# Mutating a nanobody against a YolD-like protein

The starting design was a nanobody (VHH) modelled against a YolD-like family protein from Bacillaceae, and it sat with its CDR3 along one of the target's strands.

Target sequence: MQQDRGSIKWTSLMLPEHVDLLRNLWQEDKKTSKPILDPQEIEIINDQLIYAYKQQHSVALTVYKDHAVNDYIGTIIKLDKNTNHVSLQLNKYEEVTVNFKNIISISPK

Starting nanobody: QVQLQESGGGLVQAGGSLRLSCAASGINISNFDLAWYRQTPGKQRERIAIIYLDGEIDYVDSVKGRFTISRDDAKNTMYLQMNSLIPEDTAVYYCNLARTEDGITVSFWGRGTQVTVSS

Predicted structure:
């Protein structure tokens, strides 16, 4: 009956299985790759961590884990230069500790 | 909400015994490494006993042979039996549940219970 409905399809007709294949390849590539940060991005993250720690501001840390990224929201309670770990207090009783190398961004919350 | 509540602390004479309990709610202790830490004023928290997820148990040398960590999954509670107490064992004791995967550690802490050993 209706095969295409006002979307921009006649100029770019892809078979549904091709769309799914491309979507799956994109998802698989994203799942297996870790974001690569250049030295300037790393230094910005380091400065943001130090600033947020000193101010005790709530932050969202975006962390690469298990081929995916996750956000942790809380207050930085420890920056350990000897082990390169960052500890974040998520609430009164819950902490998460991550290696600095796994942090891909930090933002105010 | 996850909550860990320690109990069983208090004042005891040197040579005495105490049994600490850590009751968990909002979380299943069977999914975590289980540990006891202690802290004296001005010092960092020290892990003194741990039951790993695979069941392996470890102690620091200063408590080995005197302290016993255990668990009761049906009660969602872990324990620390503390025998032959000495004044150096005086500290705030904390229970801890932790799980590490891919270099990320998620930890839960109790409020702490004071243990004071008098000479």
């Amino acid at each position: 009956m209706q095969q295409d409905r006002g979307s921009i399809k006649w100029t770019s007709l892809m078979l549904p299985e091709h769309v799914d294949l491309l979507r799956n390849l994109w998802q698989e590539d994203k799942k297996t790759s870790k974001p690569i940060l250049d030295p300037q991005e790393i230094e910005i993250i380091n400065d943001q961590l130090i600033y947020a720690y000193k101010q005790q501001h709530s932050v969202a840390l975006t962390v690469y884990k298990d081929h995916a990224v996750n956000d942790y929201i809380g207050t930085i309670i420890k920056l350990d230069k000897n082990t390169n770990h960052v500890s974040l207090q998520l609430n009164k009783y819950e902490e998460v500790t991550v290696n600095f190398k796994n942090i891909i961004s930090i933002s105010p919350k | 909400q996850v909550q860990l509540q320690e109990s069983g602390g208090g004042l005891v004479q040197a040579g005495g015994s105490l049994r600490l309990s850590c009751a968990a709610s909002g979380i299943n202790i069977s999914n975590f490494d289980l540990a006891w830490y202690r802290q004296t004023p001005g010092k960092q928290r020290e892990r003194i006993a741990i039951i790993y997820l695979d069941g392996e148990i470890d102690y620091v040398d200063s408590v080995k042979g005197r302290f016993t960590i255990s668990r009761d999954d049906a009660k969602n509670t872990m324990y620390l039996q503390m025998n032959s107490l000495i004044p150096e064992d005086t500290a705030v004791y904390y229970c801890n549940l932790a799980r590490t995967e891919d270099g990320i550690t998620v930890s839960f802490w109790g409020r702490g219970t004071q243990v004071t050993v008098s000479s």

All structures and binding outcomes here come from computation, and none was measured. Residues are numbered sequentially along each chain, without an antibody numbering scheme.

The nanobody's T105, S107 and framework W109 made backbone-to-backbone hydrogen bonds with the target's T97, E95 and Y93, respectively, much like neighbouring strands in a sheet. Its I104 rested against target V63, K65 and V98, and its D102 hydrogen-bonded to the backbone of target D66, despite their like charges. At the other end, nanobody F108 lay against target E94, W109 against E95 and R111 against Y93.

Each variant was made from, and compared with, the best design so far, called the template. All mutations are in the nanobody.

## V106G

Predicted binding was far weaker with V106G in CDR3, and no reliable pose emerged. The valine had only grazed target E94, E95 and V96, so lost contact seems an insufficient explanation. Valine favors an extended backbone while glycine is very flexible, so the mutation may have loosened the segment that paired with the target.

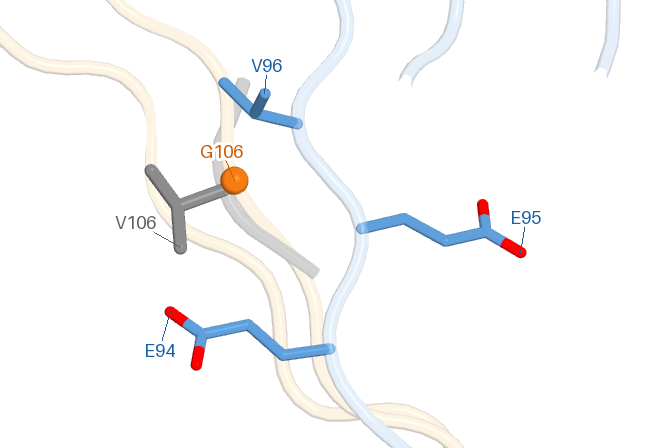
V106G laid onto the template's pose near target E94, E95 and V96, with the old side chain gray, the new one orange and target residues blue. Throughout, dashed lines are the polar contacts of just the one model drawn; only those that persist from model to model count as bonds in the text.

## D102G/I104R/T105S

The CDR3 combination D102G/I104R/T105S had a strongly negative predicted effect and could not be placed with confidence. It removed the side chain that bonded to target D66, put a positive charge where isoleucine had touched target V63, K65 and V98, and trimmed the residue paired with T97. Any of these could have contributed.

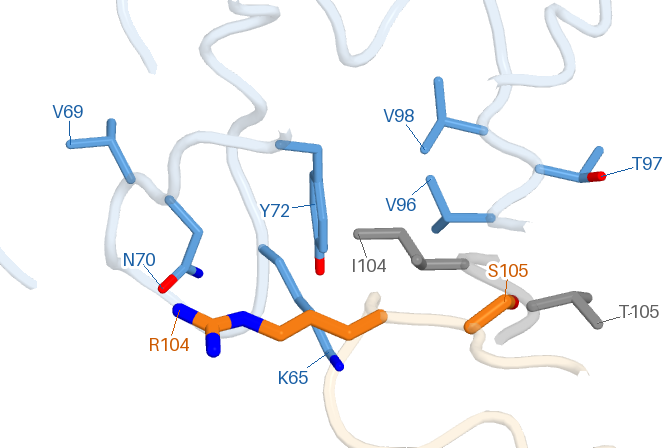
I104R and T105S laid onto the template's pose, near target K65, Y72, T97 and V98.

## G103L/I104Q/T105E

G103L/I104Q/T105E was a much poorer predicted binder, with no dependable pose. G103 had lain lightly against target T97, V98 and N99, where leucine may not fit. Glutamine also made the greasy contact at 104 polar, and glutamate added charge opposite target T97. The three effects could not be separated.

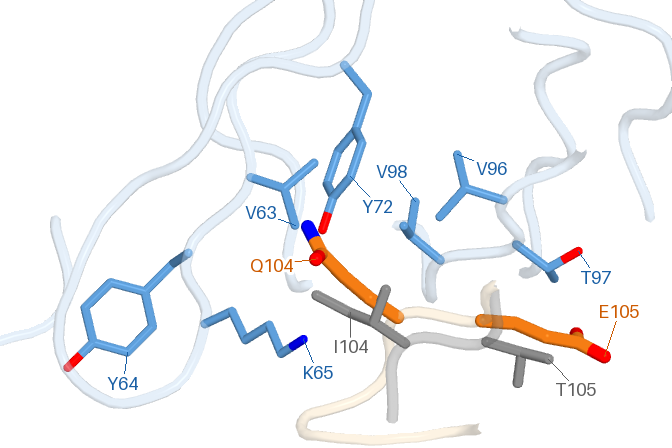
I104Q and T105E laid onto the template's pose, near target V63, K65, T97 and V98.

## I104V

Predicted binding was stronger with I104V, which became the template. Isoleucine had contacted target V63, K65 and V98; valine kept K65 and V98 but exchanged V63 for Y72. Both residues are hydrophobic and beta-branched, and valine is one carbon smaller, so it probably let CDR3 settle more comfortably into a shallow patch.

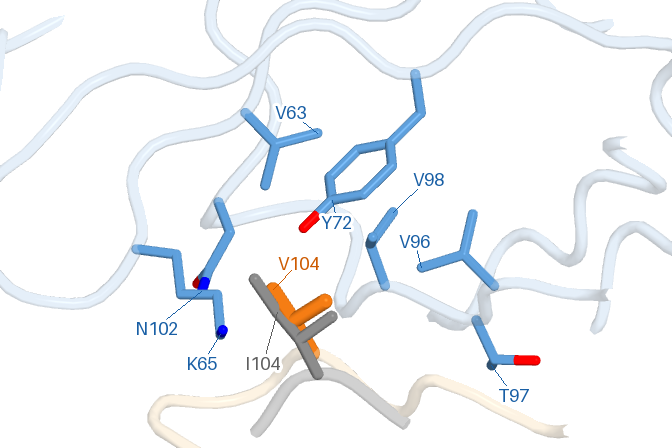
I104V among target V63, K65, Y72 and V98.

## E101D

Shortening a CDR3 acid with E101D left predicted binding about the same, so the template stayed. Glutamate had formed a salt bridge with target K65, which aspartate hardly reached. That bridge apparently contributed little overall, as is common for charge pairs that compete with water.

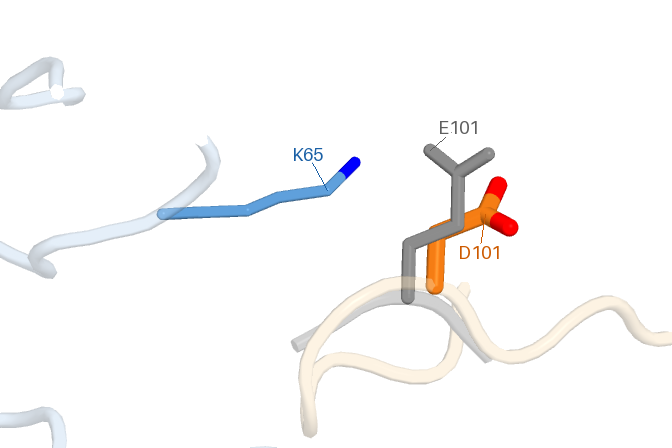
E101D beside target K65.

## V106L

V106L was predicted to destabilize the complex. Leucine leaned on target E94, where valine had only brushed E94, E95 and V96, but the closer contact did not pay. Like glycine, leucine lacks beta-branching, which suggests that valine's job was to keep the backbone extended.

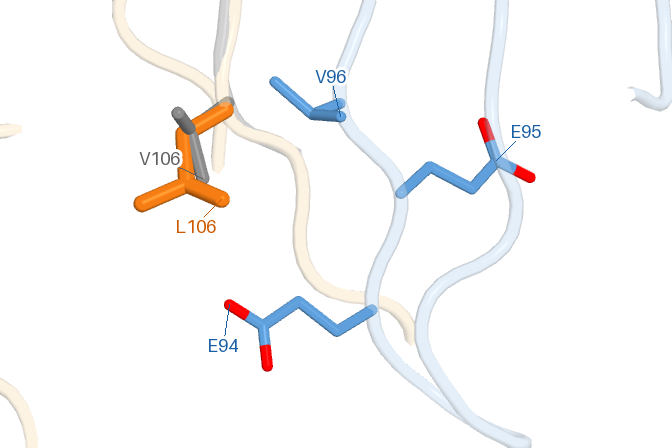
V106L near target E94, E95 and V96, with the old binder laid onto the new pose.

## T105A/S107W/F108Y

With T105A/S107W/F108Y, predicted binding was much weaker, and the pose became uncertain. The original residues had paired with target T97 and E95 and rested on E94, respectively. Backbone bonds can in principle survive substitution, but alanine's lower strand preference, tryptophan's bulk or tyrosine's added hydroxyl might have disturbed the arrangement.

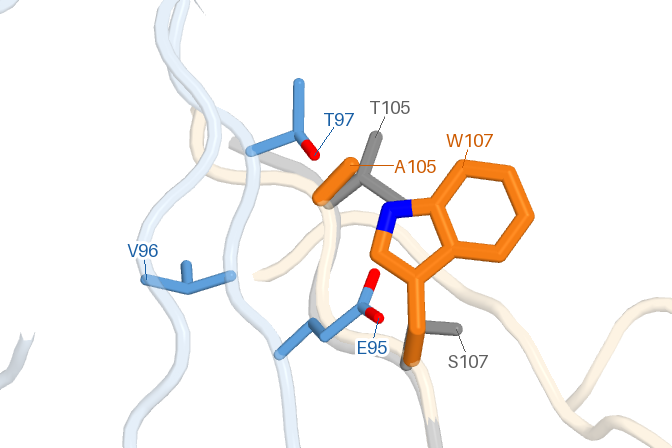
S107W and T105A laid onto the template's pose, beside target E95, V96 and T97.

## T105I

On its own, T105I had a large negative predicted effect. Isoleucine kept the backbone bond to target T97 and added side-chain contact with it, while nanobody Q3 and V104 picked up target Y93 and V96. However, nanobody D102 lost its hydrogen bonds to the target's D66 backbone and N102. The larger, nonpolar side chain may have shifted the loop, trading well-placed polar bonds for less useful contact.

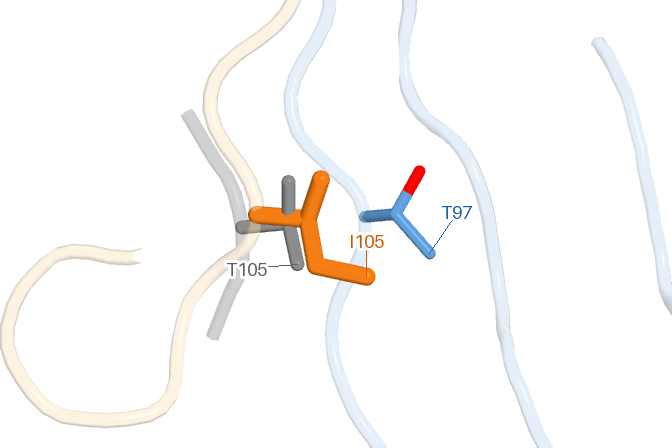
T105I next to target T97.

## E101W/T105L/S107Y

The predicted effect of E101W/T105L/S107Y was severely negative, and no trustworthy pose was found. Tryptophan removed the charge that had paired with target K65, and larger side chains replaced the residues opposite T97 and E95. Losing T105 was a plausible cause given the T105I result, but this variant isolated none of its mutations.

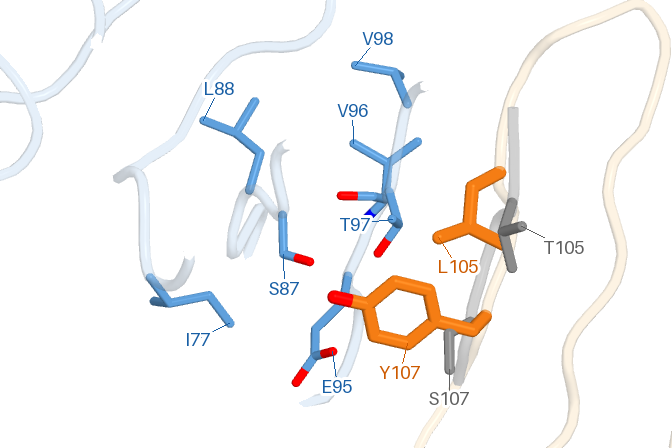
T105L and S107Y laid onto the template's pose, near target E95, V96 and T97.

## E101S

E101S was predicted to stabilize the complex and was carried forward alongside I104V. The salt bridge to target K65 gave way to a hydrogen bond with target D66. A small, neutral hydroxyl probably suited this spot because it could bond to D66 without adding negative charge near that acid and the nanobody's own D102.

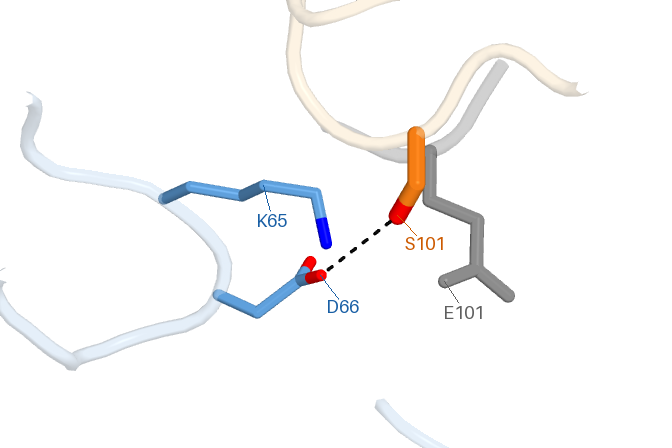
E101S beside target K65 and D66, with the old binder laid onto the new pose.

## G103R

G103R made a far poorer predicted binder that lacked a convincing pose. In the template, G103 formed a backbone-to-backbone hydrogen bond with target N99. Glycine can adopt turn geometries that other residues find costly, and arginine would also have brought bulk and positive charge near target K101. Either could explain the loss.

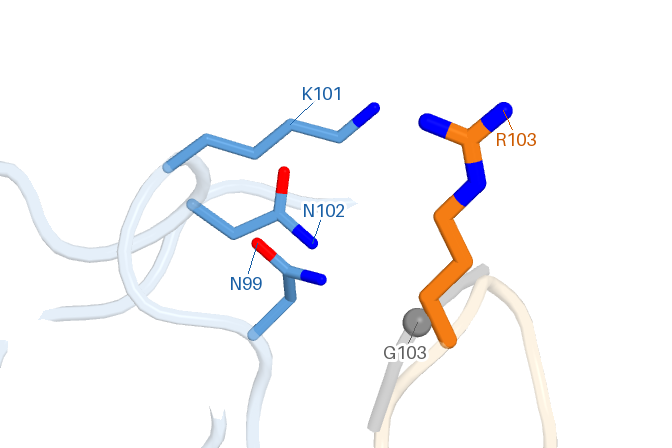
G103R near target N99, K101 and N102.

## N31D

In CDR1, N31D made no appreciable difference to predicted binding and was not kept. Neither residue held a steady contact with the target, so the new charge had no obvious partner to attract or repel.

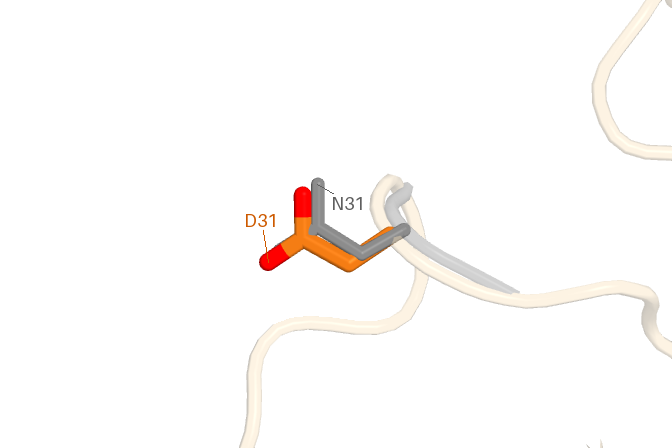
N31D, with no target residue close enough to be drawn.

## S101G/G103S/T105H

Predicted binding became far weaker with S101G/G103S/T105H, which gave no reliable pose. The variant removed the hydroxyl that bonded to target D66, added a side chain opposite N99 and placed a ring opposite T97. The changes at 103 and 105 echoed earlier losses, though none could be blamed individually.

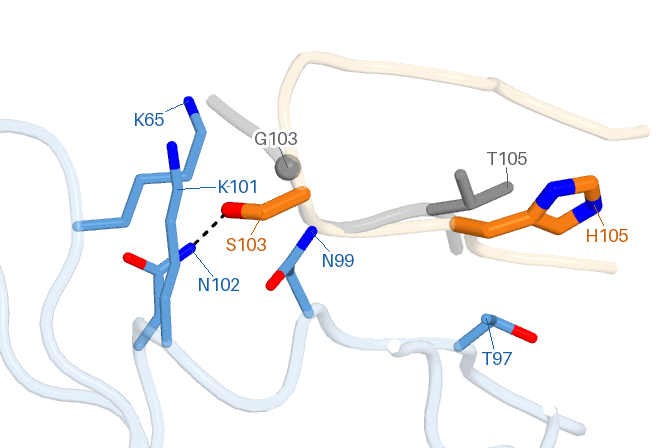
G103S and T105H near target K65, T97, N99 and N102.

## S107E

The predicted effect of S107E was negative. The backbone bond to target E95 survived, but the new glutamate sat close to that acidic side chain. Nanobody R111 also lost its hydrogen bond to target Y93 and came up against the positive K92. Repulsion at both places probably outweighed the added contacts, including one between nanobody Q3 and target Y93.

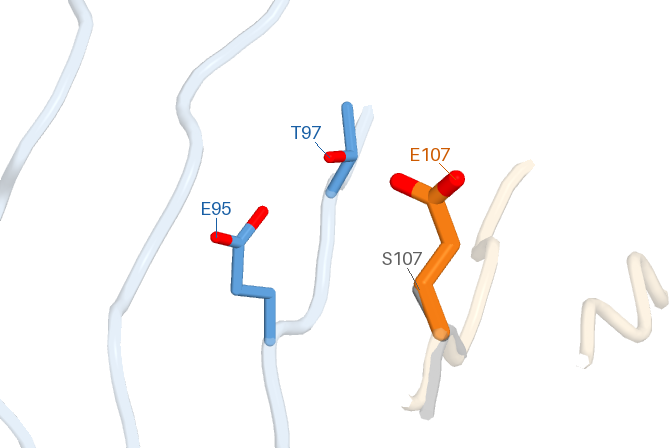
S107E beside target E95 and T97.

## S101Y

S101Y was predicted to destabilize the complex substantially. Tyrosine still hydrogen-bonded to target D66 and added contact with K65 and D66, while nanobody D102 no longer sat near the charge of D66. These contacts look favorable and do not explain the result, although the large ring may have displaced the loop tip.

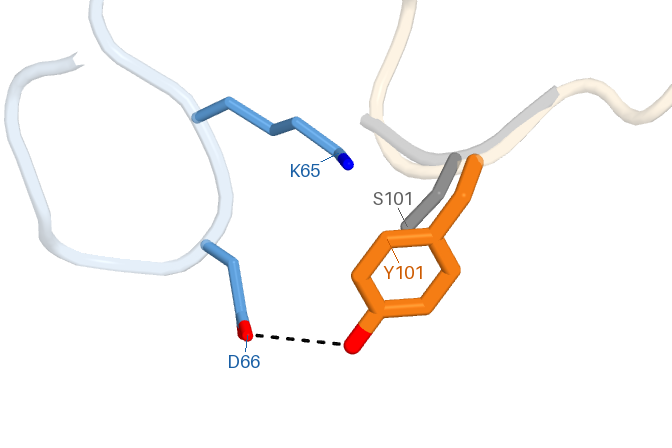
S101Y beside target K65 and D66.

## E56R/R99K/S107Y

E56R/R99K/S107Y was a better predicted binder, and all three mutations entered the template. Nanobody positions 56 (CDR2) and 99 (CDR3) had no steady target contact before or after. Y107 kept the backbone bond to target E95 and laid its ring against that residue, while nanobody W109 gained contact with target Y93.

An uncharged ring can cover the carbon stem of a glutamate without repelling it, making S107Y a plausible contributor. It was not isolated, however, and the other mutations may have acted indirectly. Its presence here does suggest that tyrosine alone was not what undid E101W/T105L/S107Y.

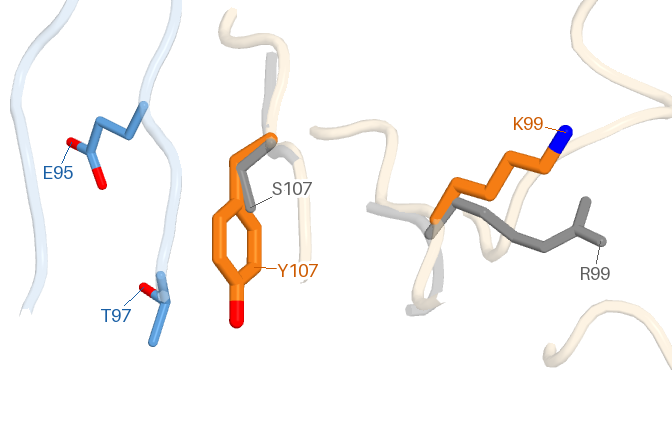
S107Y and R99K, with target E95 and T97.

## Y107F

Predicted binding was essentially unchanged by Y107F, and tyrosine stayed in the template. Phenylalanine made the same backbone bond and side-chain contact with target E95, so the hydroxyl appeared dispensable.

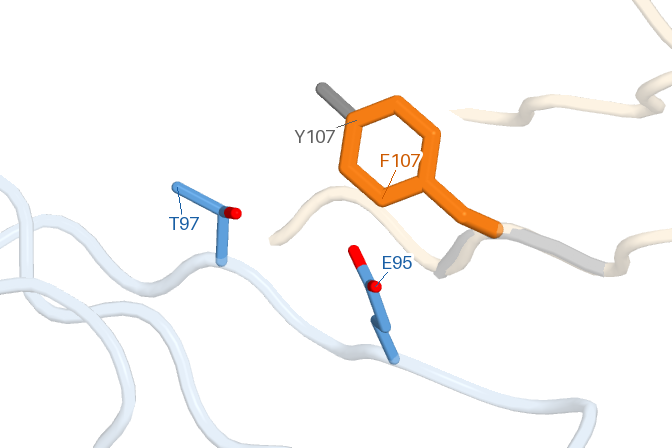
Y107F beside target E95 and T97.

## V104I

Restoring isoleucine with V104I produced a much poorer predicted binder. The side chain again touched target V63 in place of Y72, keeping K65 and V98. Meanwhile, nanobody S101 and D102 both lost their hydrogen bonds to target D66. One extra carbon seemed enough to push the loop tip out of position, consistent with the earlier gain from valine.

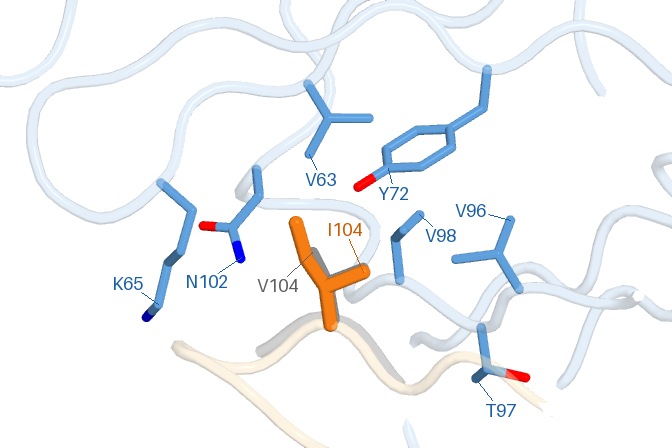
V104I among target V63, K65, Y72 and V98.

## L34I

The CDR1 mutation L34I was about neutral for predicted binding, leaving the template as it was. This exchange of similar hydrophobic side chains occurred at a position with no lasting target contact in either form.

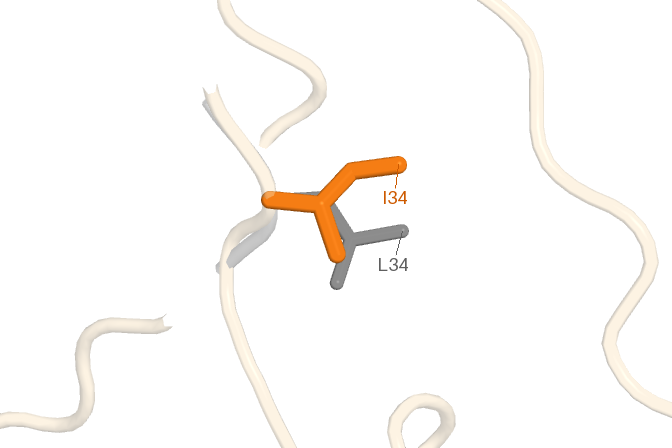
L34I, with no target residue near enough to be shown.

## The final design

The best design carried E56R/R99K/E101S/I104V/S107Y. It was a far better predicted binder than the start, with a confidently modelled interface.

Final nanobody: QVQLQESGGGLVQAGGSLRLSCAASGINISNFDLAWYRQTPGKQRERIAIIYLDGRIDYVDSVKGRFTISRDDAKNTMYLQMNSLIPEDTAVYYCNLAKTSDGVTVYFWGRGTQVTVSS

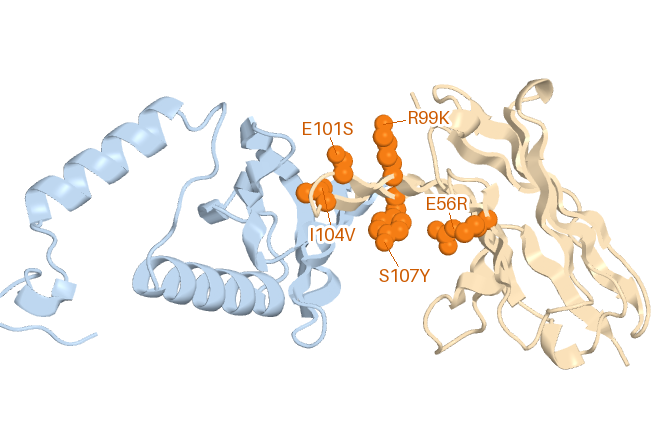
The final complex, with the target pale blue, the nanobody pale orange and the side chains that differ from the start as orange spheres.

## What this target wants from a binder

The predictions favor an extended CDR3 paired with the target's strand, with nanobody G103, T105, Y107 and W109 bonding through their backbones to target N99, T97, E95 and Y93. Glycine at 103, threonine at 105 and valine at 106 look worth preserving. Every variant that replaced one of them was a poorer predicted binder, including single mutations at each.

At the loop tip, the models favor a close fit with small side chains: serine at 101 to bond with target D66, and valine at 104 against target K65, Y72 and V98. Nanobody D102 bonded to the target's D66 backbone and N102, though it was never mutated alone.

Further along, tyrosine or phenylalanine at 107 suited target E95 about equally. Nanobody F108 covered target E94, W109 contacted Y93 and E95, and R111 bonded to Y93, but their individual contributions were not tested.

The predictions argue against an acid at 107, extra bulk at 101 or 104, and adding contact at the expense of the hydrogen bonds around target D66. Several variants touched more of the target and still had weaker predicted binding.